# Reading an antibody interface on a PadR-family regulator

The starting design was an antibody Fv docked against a PadR-family transcriptional regulator from Bacillota. Every structure and binding outcome here was computed, and none was measured.

Target, possibly a single domain: MKSNPLTESTFYILLALASEPLHGYGIIKKVELLSENTIILAAGTLYGALENLKKSHLVDQMLIQDNSRRKVYQITDTGLEVLSHDYLRMKKLCLIAESILKKGEK

Starting heavy and light chains: VH: QVQLQESGPGLVKPSETLSLTCSVSGGSLLGHLWTWIRQPPGKGLEWVGYIYYSGKTTYNPSLKSRITISVAPSKNHFSLELTSMTAADTAVYYCARLPQSYGGKDSYWGQGTLVTVSS VL: DIVMTQSPVSLPVTPGEPASISCNSSQSLVYDDGNNGLDWYLQKPGQSPKLMIYLASNRAFGVPDRFSGSGSGTDFTLKISRVEAEDVGVYYCMQSYSLPITFGPGTRVDIK

Here is the predicted structure of the unmutated complex.
């Protein structure tokens, strides 16, 4: 069963977590960087999104505690699958659109 | 299914550097901690360190001045270098993916490779 | 560092009988949500370790229900309700609650 497309903010949150676990502020800053500052997450919006992603089993809290004792989030295998599926969906859409929108360009 | 395989020399001379590579198949390096663990013959297990896909590392403080762990994302590998080897470093070296979150229900270990420090 | 201890060092068993292994940590392993950062591994002769129990009480994938884990805080137990020949090996507890990750010294389970 195909999942629904990710919201843009959810896509960036999962993408930020794909290479390393991050605490909440780290996610905000990484999303800003990856989106070239087009996605600016307020803390409340971020933590609400993280709660939904935890309920959906797309992210988890990391078990190993560090000195800061801040909650660190990581992407799950299911989260990586969902992210990859949405990436492939968008890639296919770009290829389809290119045949129409770029027709006549050299 | 994720599989890990260590490779590298089985014999290292004293004072030289050990270099091991772990090849990961059946899965991506993304989203996981990638760990080195060693076991001296007839003894228990010692955590060496781990690395994320990003290249961030954490090392056992007892060894940290001698350890370098790295990733090669294009090859789906991660590696261990351990400098200034002595007889105390003789061990079976394992690479592993350990449970790291509440959703982690499994671990994957390489078969291990014996490294002997001898002239 | 969190020091892990195990008892007994060696546990000879008769097939079909129960076995119990204890693990103790020098500090509490309890997370804020009540889970414990304590795992159990089995290393069969000539093999790499295999995860048996995670978060003190959850069986890992493919682990028979004759294995159970219990305990909280600093005291943990692995039980095998009826030992089989394939259960022979060294059992290690491992804490991943705090860095550095540390293992117990192991309990050798053998058929007597």
């Amino acid at each position: 069963m195909k999942s629904n497309p990710l919201t843009e903010s959810t896509f960036y949150i999962l993408l930020a977590l794909a290479s390393e676990p991050l605490h909440g502020y780290g996610i905000i800053k990484k999303v800003e960087l990856l989106s070239e500052n087009t996605i600016i997450l307020a803390a409340g919006t971020l933590y609400g999104a993280l709660e939904n992603l935890k309920k959906s089993h797309l992210v988890d809290q990391m078990l190993i505690q560090d000195n800061s004792r801040r909650k660190v989030y990581q992407i799950t295998d299911t989260g990586l699958e969902v992210l990859s599926h949405d990436y492939l969906r968008m890639k296919k859409l770009c290829l389809i659109a290119e045949s129409i929108l770029k027709k006549g360009e050299k | 299914q994720v599989q890990l395989q260590e490779s590298g020399p089985g014999l290292v001379k004293p004072s030289e550097t050990l270099s091991l590579t772990c090849s990961v198949s059946g899965g991506s390096l993304l989203g996981h901690l990638w760990t080195w663990i060693r076991q001296p013959p007839g003894k228990g297990l010692e955590w060496v360190g781990y690395i994320y896909y990003s290249g961030k590392t954490t090392y056992n403080p007892s060894l940290k001045s001698r350890i370098t762990i790295s990733v090669a994302p294009s090859k789906n590998h991660f590696s261990l270098e351990l400098t200034s080897m002595t007889a105390a470093d003789t061990a079976v070296y394992y690479c592993a993916r350990l449970p790291q979150s509440y959703g982690g229900k499994d671990s994957y270990w390489g078969q291990g490779t014996l490294v002997t420090v001898s002239s | 560092d969190i020091v892990m201890t195990q008892s007994p060092v060696s546990l000879p068993v008769t097939p079909g009988e129960p076995a119990s292994i204890s693990c103790n940590s020098s500090q509490s392993l309890v997370y804020d949500d009540g889970n414990n950062g304590l795992d159990w591994y089995l290393q069969k002769p000539g093999q790499s370790p295999k995860l048996m129990i995670y978060l003190a009480s959850n069986r890992a994938f493919g682990v028979p229900d004759r294995f159970s884990g219990s305990g909280s805080g600093t005291d943990f137990t692995l039980k095998i309700s009826r030992v089989e020949a394939e259960d022979v090996g060294v059992y290690y507890c491992m804490q991943s609650y705090s860095l550095p990750i540390t293992f117990g010294p192991g309990t050798r389970v053998d058929i007597k």

Numbering is sequential along each chain, and residues not marked heavy or light belong to the target. Heavy CDR1 and CDR2 lay against the helix and loop spanning Ala18 to Pro21. Heavy CDR3 met the strand residues Asp60, Gln61 and Gln74, while the light chain covered the loop from Leu63 to Gln65.

## Round 1

Heavy Tyr102→Glu came with light Tyr31→Ser. The heavy tyrosine had rested on Gln61 and Leu63; the light one had packed against Leu63 and Gln65 and hydrogen-bonded to the Leu63 backbone. With both included, the binder was predicted to track the starting design closely, so that design remained the current lead. Both new residues only grazed the target, and the contacts did not explain why this cost so little.

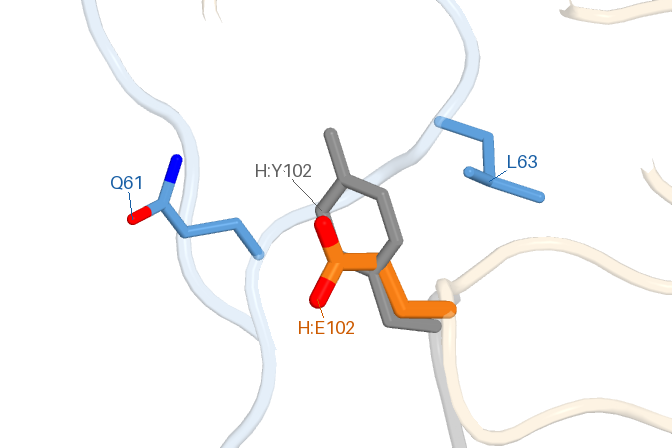
Heavy Tyr102→Glu beside Gln61 and Leu63, with the old side chain gray, the new one orange and target residues blue. Each close-up shows one of several predicted models, with close polar atoms joined by dashes; the text follows the consensus of the predictions, so the two can differ.

## Round 2

Heavy Ser101→Thr replaced a serine that hydrogen-bonded to Asp60 and lay against Asp60 and Gln74. Following this substitution, the modelled complex was more stable, and the variant became the current lead. Threonine kept those contacts and added Gln61 and Met62. Its extra methyl group probably filled space while the hydroxyl still served the acid.

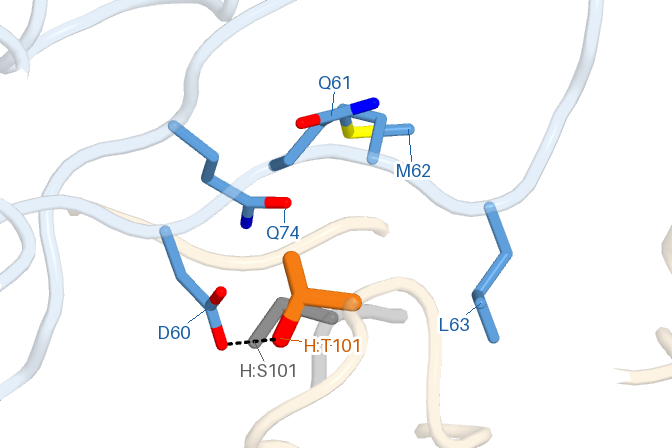
Heavy Ser101→Thr with Asp60, Gln61, Met62, Leu63 and Gln74.

## Round 3

Heavy Tyr53→Phe accompanied heavy Tyr102→Ile. The first tyrosine had packed and backbone-bonded with Ser19; the second had backbone-bonded with Gln61 and touched Gln61 and Leu63. With these in place, the binder appeared in prediction to outbind the current lead, and both were carried forward.

Heavy Phe53 now met Ala18 and Leu80, a nonpolar patch that heavy Leu30 gave up and that plausibly suited a ring without a hydroxyl. Heavy Ile102 preserved its predecessor's contacts with less bulk. Neither could be credited alone.

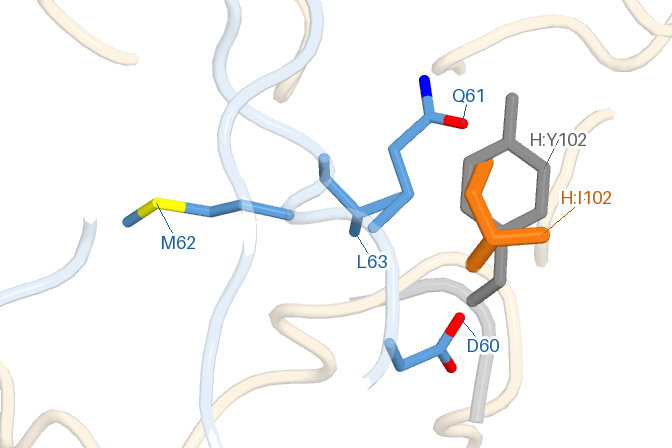
Heavy Tyr102→Ile with Asp60, Gln61, Met62 and Leu63.

## Round 4

Heavy Ile102→Asn was paired with light Leu55→Ile. The isoleucine had engaged Gln61 and Leu63, whereas the leucine only brushed Leu63. With these included, the binder was expected to underperform the current lead by a wide margin. Heavy Asn102 lost the Gln61 backbone bond and most packing, and light Ile55 made no lasting contact. Poorer coverage of Leu63 may have contributed, although Round 1 had tolerated a similar loss in an earlier design.

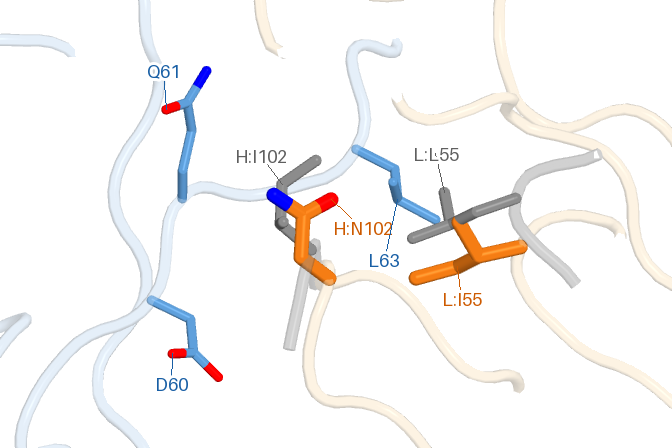
Heavy Ile102→Asn and light Leu55→Ile near Asp60, Gln61 and Leu63.

## Round 5

Heavy Tyr52→Trp joined heavy Ser54→Thr. The tyrosine had hydrogen-bonded to the Leu17 backbone and touched Ser19, Glu20, Pro21 and Gln74; the serine had packed on Ser19 and bonded to its backbone. Following these substitutions, the computed complex was more stable, making this the current lead.

Heavy Trp52 bonded to the Ala18 backbone and spread across Glu20, Pro21, Gln74 and Ile75, while heavy Thr54 retained the serine's contacts. An indole offers a broad face plus a hydrogen-bond donor, which may have suited this mixed surface, though the gain belonged to the pair.

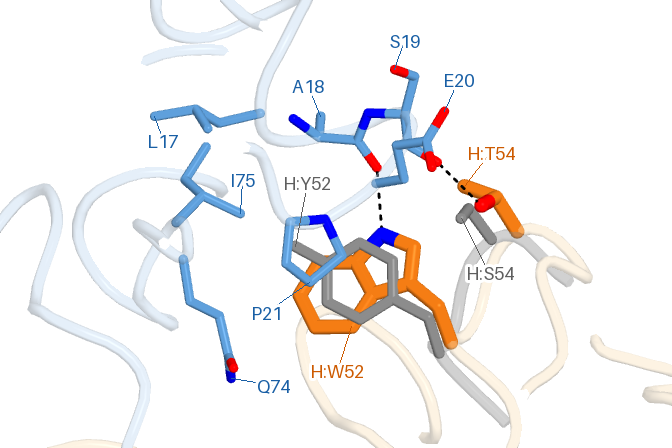
Heavy Tyr52→Trp and Ser54→Thr with Leu17 through Pro21, Gln74 and Ile75.

## Round 6

Heavy Thr54→Leu removed a hydroxyl bonded to the Ser19 backbone, and heavy Pro99→Phe replaced a residue that skimmed Leu63. With both in place, the modelled binder appeared to fall far short of the current lead. Heavy Phe99 gained packing on Met62 and Ile64, but heavy Leu54 lost Ser19 and scarcely reached Ala18. The missing bond, or a loop altered by losing proline, could have outweighed the new packing.

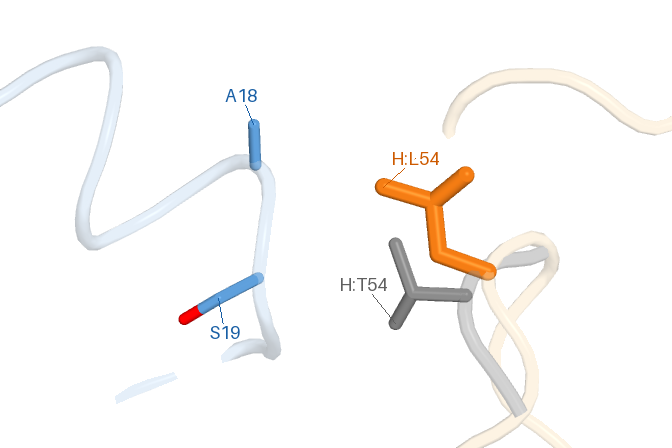
Heavy Thr54→Leu beside Ala18 and Ser19.

## Round 7

Heavy Lys56→Arg came with heavy Gly103→Pro. The lysine had formed a salt bridge with Glu20, and the glycine backbone had hydrogen-bonded to Asp60. With these included, the binder was predicted to underperform the current lead. Arginine kept the bridge but approached the target's positively charged Lys30. Proline, lacking a backbone NH, lost its bond to Asp60, as did heavy Thr101. Either change could have been costly.

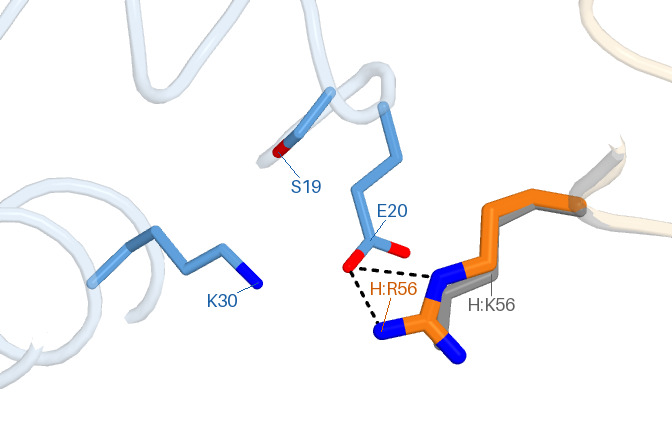
Heavy Lys56→Arg with Ser19, Glu20 and the target's Lys30.

## Round 8

Heavy Thr101→Asn was combined with light Ser96→Val. The threonine had bonded to Asp60 and packed against Asp60, Gln61 and Gln74; the serine had touched Leu63 and backbone-bonded with Ile64. Following these substitutions, the predicted complex was less stable than the current lead's. Heavy Asn101 still bonded to Asp60 but left both glutamines, and light Val96 lost the Ile64 bond. Keeping that one bond to Asp60 was apparently not enough.

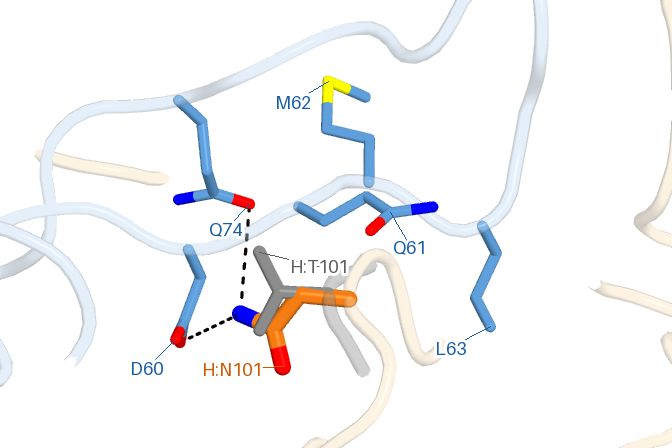
Heavy Thr101→Asn with Asp60, Gln61, Met62, Leu63 and Gln74.

## Round 9

Heavy Phe53→Met replaced a ring resting on Leu80, and light Ser96→Tyr replaced the small residue against Leu63 and Ile64. With these in place, the binder appeared in the models to trail the current lead badly. Heavy Met53 touched Ala18 and Leu80, and light Tyr96 packed on Leu63 and Ile64. However, the Ile64 backbone bond vanished, along with both heavy CDR3 bonds to Asp60. The bulky tyrosine may have displaced the neighboring loops.

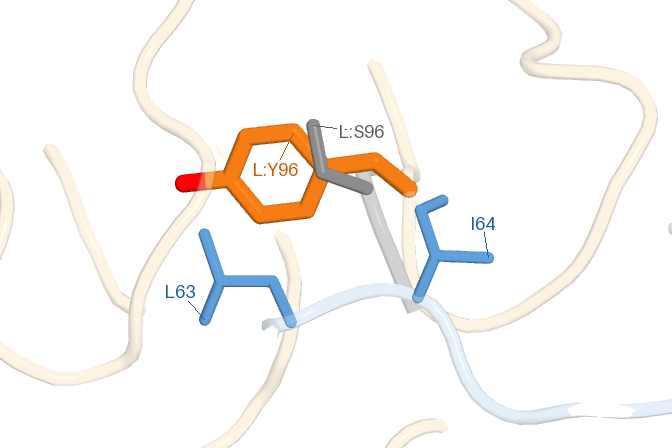
Light Ser96→Tyr against Leu63 and Ile64.

## Round 10

Heavy Leu30→Phe accompanied heavy Thr54→Ser. The leucine had grazed Asp77 and Leu80, and the threonine had both packed and bonded with Ser19. With these included, the binder was expected to underperform the current lead. Heavy Phe30 remained peripheral, while heavy Ser54 kept the bond but lost the packing. This hinted that threonine's methyl group mattered, without isolating it.

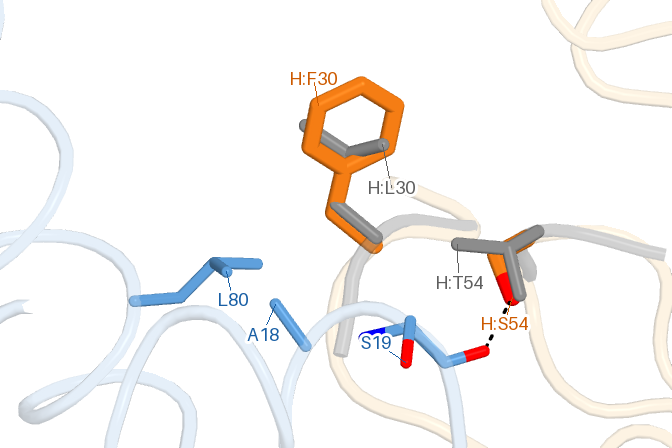
Heavy Thr54→Ser and Leu30→Phe near Ala18, Ser19 and Leu80.

## Round 11

Heavy Thr54→Ser and heavy Ile102→Tyr restored the starting residues at positions contacting Ser19 and the Gln61–Leu63 stretch, respectively. Following these reversions, the modelled complex was far less stable than the current lead's. Heavy Ser54 gained a bond to Glu20, but heavy Tyr102 lacked the Gln61 backbone bond. Heavy Trp52 also lost Ala18 and Ile75, and heavy Phe53 left Leu80. The branched residues may have helped seat these aromatic rings.

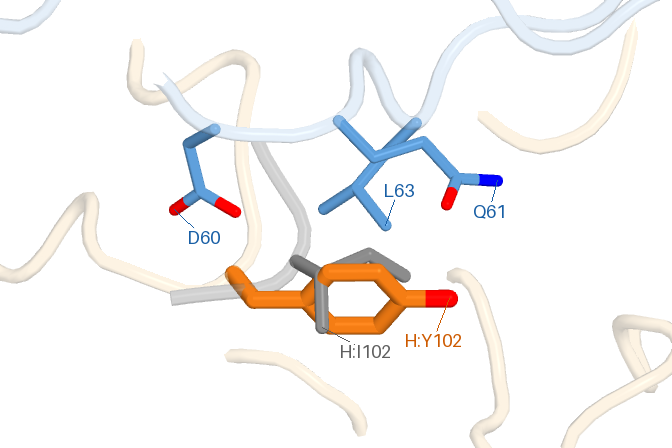
Heavy Ile102→Tyr with Asp60, Gln61 and Leu63.

## Round 12

Heavy Thr101→Met and light Tyr31→Phe each removed a hydroxyl, from residues bonded to Asp60 and the Leu63 backbone, respectively. With both in place, the binder appeared in prediction to be far weaker than the current lead. Both new residues still packed against the target, but neither hydrogen bond survived, and heavy Gly103 released Asp60 too. Nonpolar contact seemed a poor replacement for these bonds.

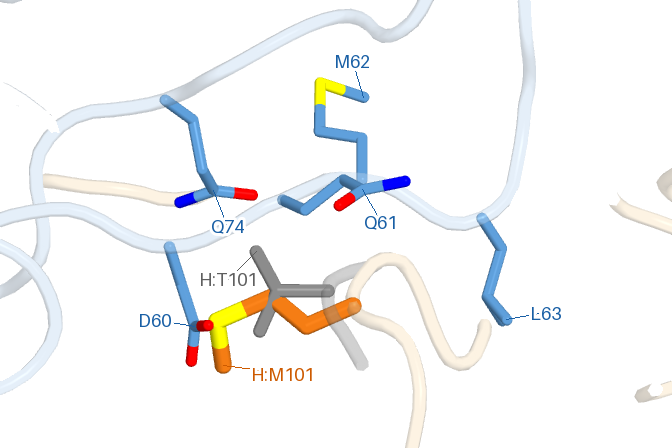
Heavy Thr101→Met with Asp60, Gln61, Met62, Leu63 and Gln74.

## Round 13

Heavy Leu30→Pro changed a residue at the fringe of Asp77 and Leu80, while heavy Thr101→Asp changed a hydrogen-bond partner of Asp60. With these included, the binder was predicted to underperform the current lead severely. Heavy Pro30 stayed marginal. Heavy Asp101 put a negative charge beside Asp60, which lost both bonds from heavy CDR3, so repulsion was the likeliest cause.

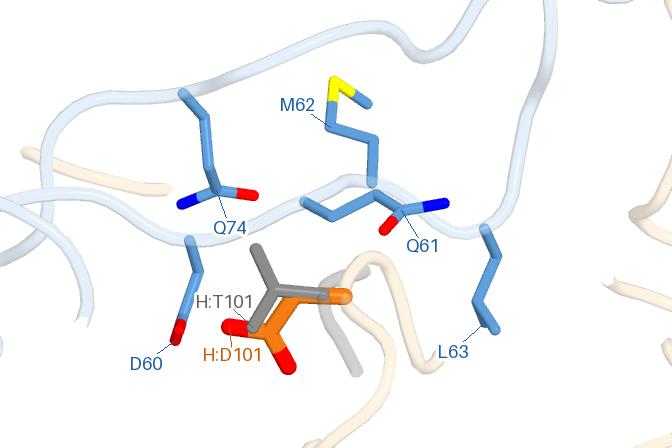
Heavy Thr101→Asp with Asp60, Gln61, Met62, Leu63 and Gln74.

## Round 14

Light Tyr31→Leu alone replaced the residue that packed on Leu63 and Gln65 and bonded to the Leu63 backbone. Following this substitution, the computed complex was less stable than the current lead's. Leucine retained the packing but not the bond, and light Tyr97 lost a bond to Gln65. Tyrosine therefore seemed useful in this design, although its removal had been tolerated in Round 1's different setting.

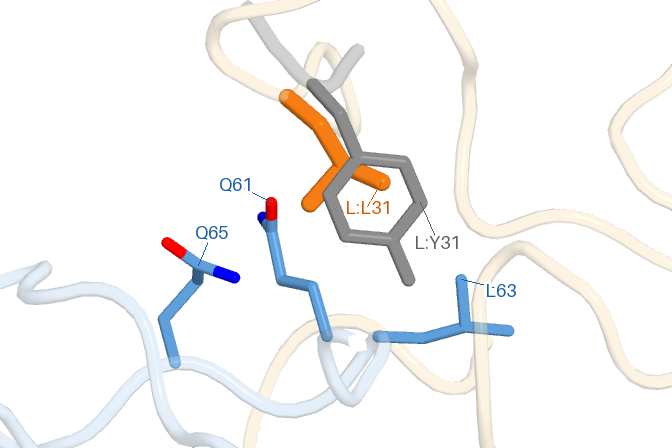
Light Tyr31→Leu with Gln61, Leu63 and Gln65.

## Round 15

Heavy Tyr50→Phe, at a position lightly touching Met62 and Ile64, was paired with light Tyr31→Leu, at the contact with Leu63 and Gln65. With these in place, the modelled binder appeared to underperform the current lead. Heavy Phe50 made no consistent contact, and light Leu31 touched only Leu63. The light-chain substitution could have accounted for the decline, given Round 14.

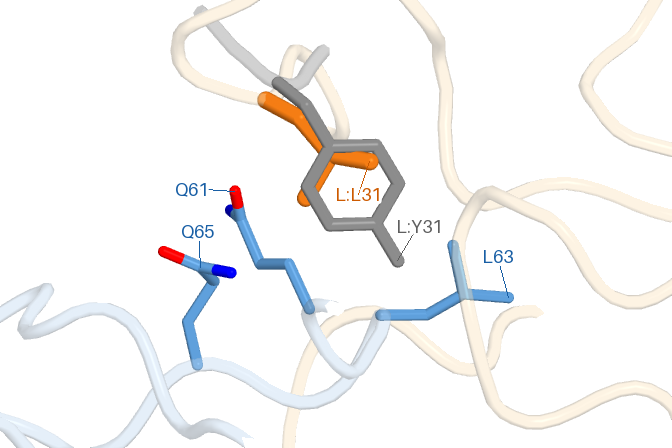
Light Tyr31→Leu, in the paired variant, near Gln61, Leu63 and Gln65.

## What the predictions favor

The best design came from Round 5, carrying heavy Tyr52→Trp, Tyr53→Phe, Ser54→Thr, Ser101→Thr and Tyr102→Ile. It had a confidently modelled interface and was predicted to bind far better than the start.

Final sequences: VH: QVQLQESGPGLVKPSETLSLTCSVSGGSLLGHLWTWIRQPPGKGLEWVGYIWFTGKTTYNPSLKSRITISVAPSKNHFSLELTSMTAADTAVYYCARLPQTIGGKDSYWGQGTLVTVSS VL: DIVMTQSPVSLPVTPGEPASISCNSSQSLVYDDGNNGLDWYLQKPGQSPKLMIYLASNRAFGVPDRFSGSGSGTDFTLKISRVEAEDVGVYYCMQSYSLPITFGPGTRVDIK

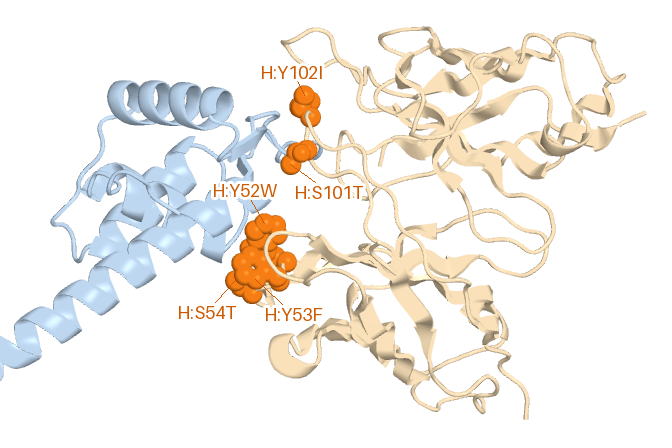
The final complex, with the target pale blue, the binder pale orange and changed side chains as orange spheres.

Around Ala18 to Pro21, the predictions favored a broad aromatic donor at heavy 52, a nonpolar ring at heavy 53 facing Leu80, threonine at heavy 54 and lysine at heavy 56 for Glu20. At Asp60, they favored a compact hydroxyl-bearing residue at heavy 101, best threonine, and an available backbone NH at heavy 103. Along Gln61 to Gln65, they favored isoleucine at heavy 102, tyrosine at light 31 and a small serine at light 96.

Most of these preferences came from paired substitutions and remained tentative. The designs to avoid, by prediction, were those that set like charges together, especially beside Asp60, or traded hydrogen bonds for extra nonpolar bulk.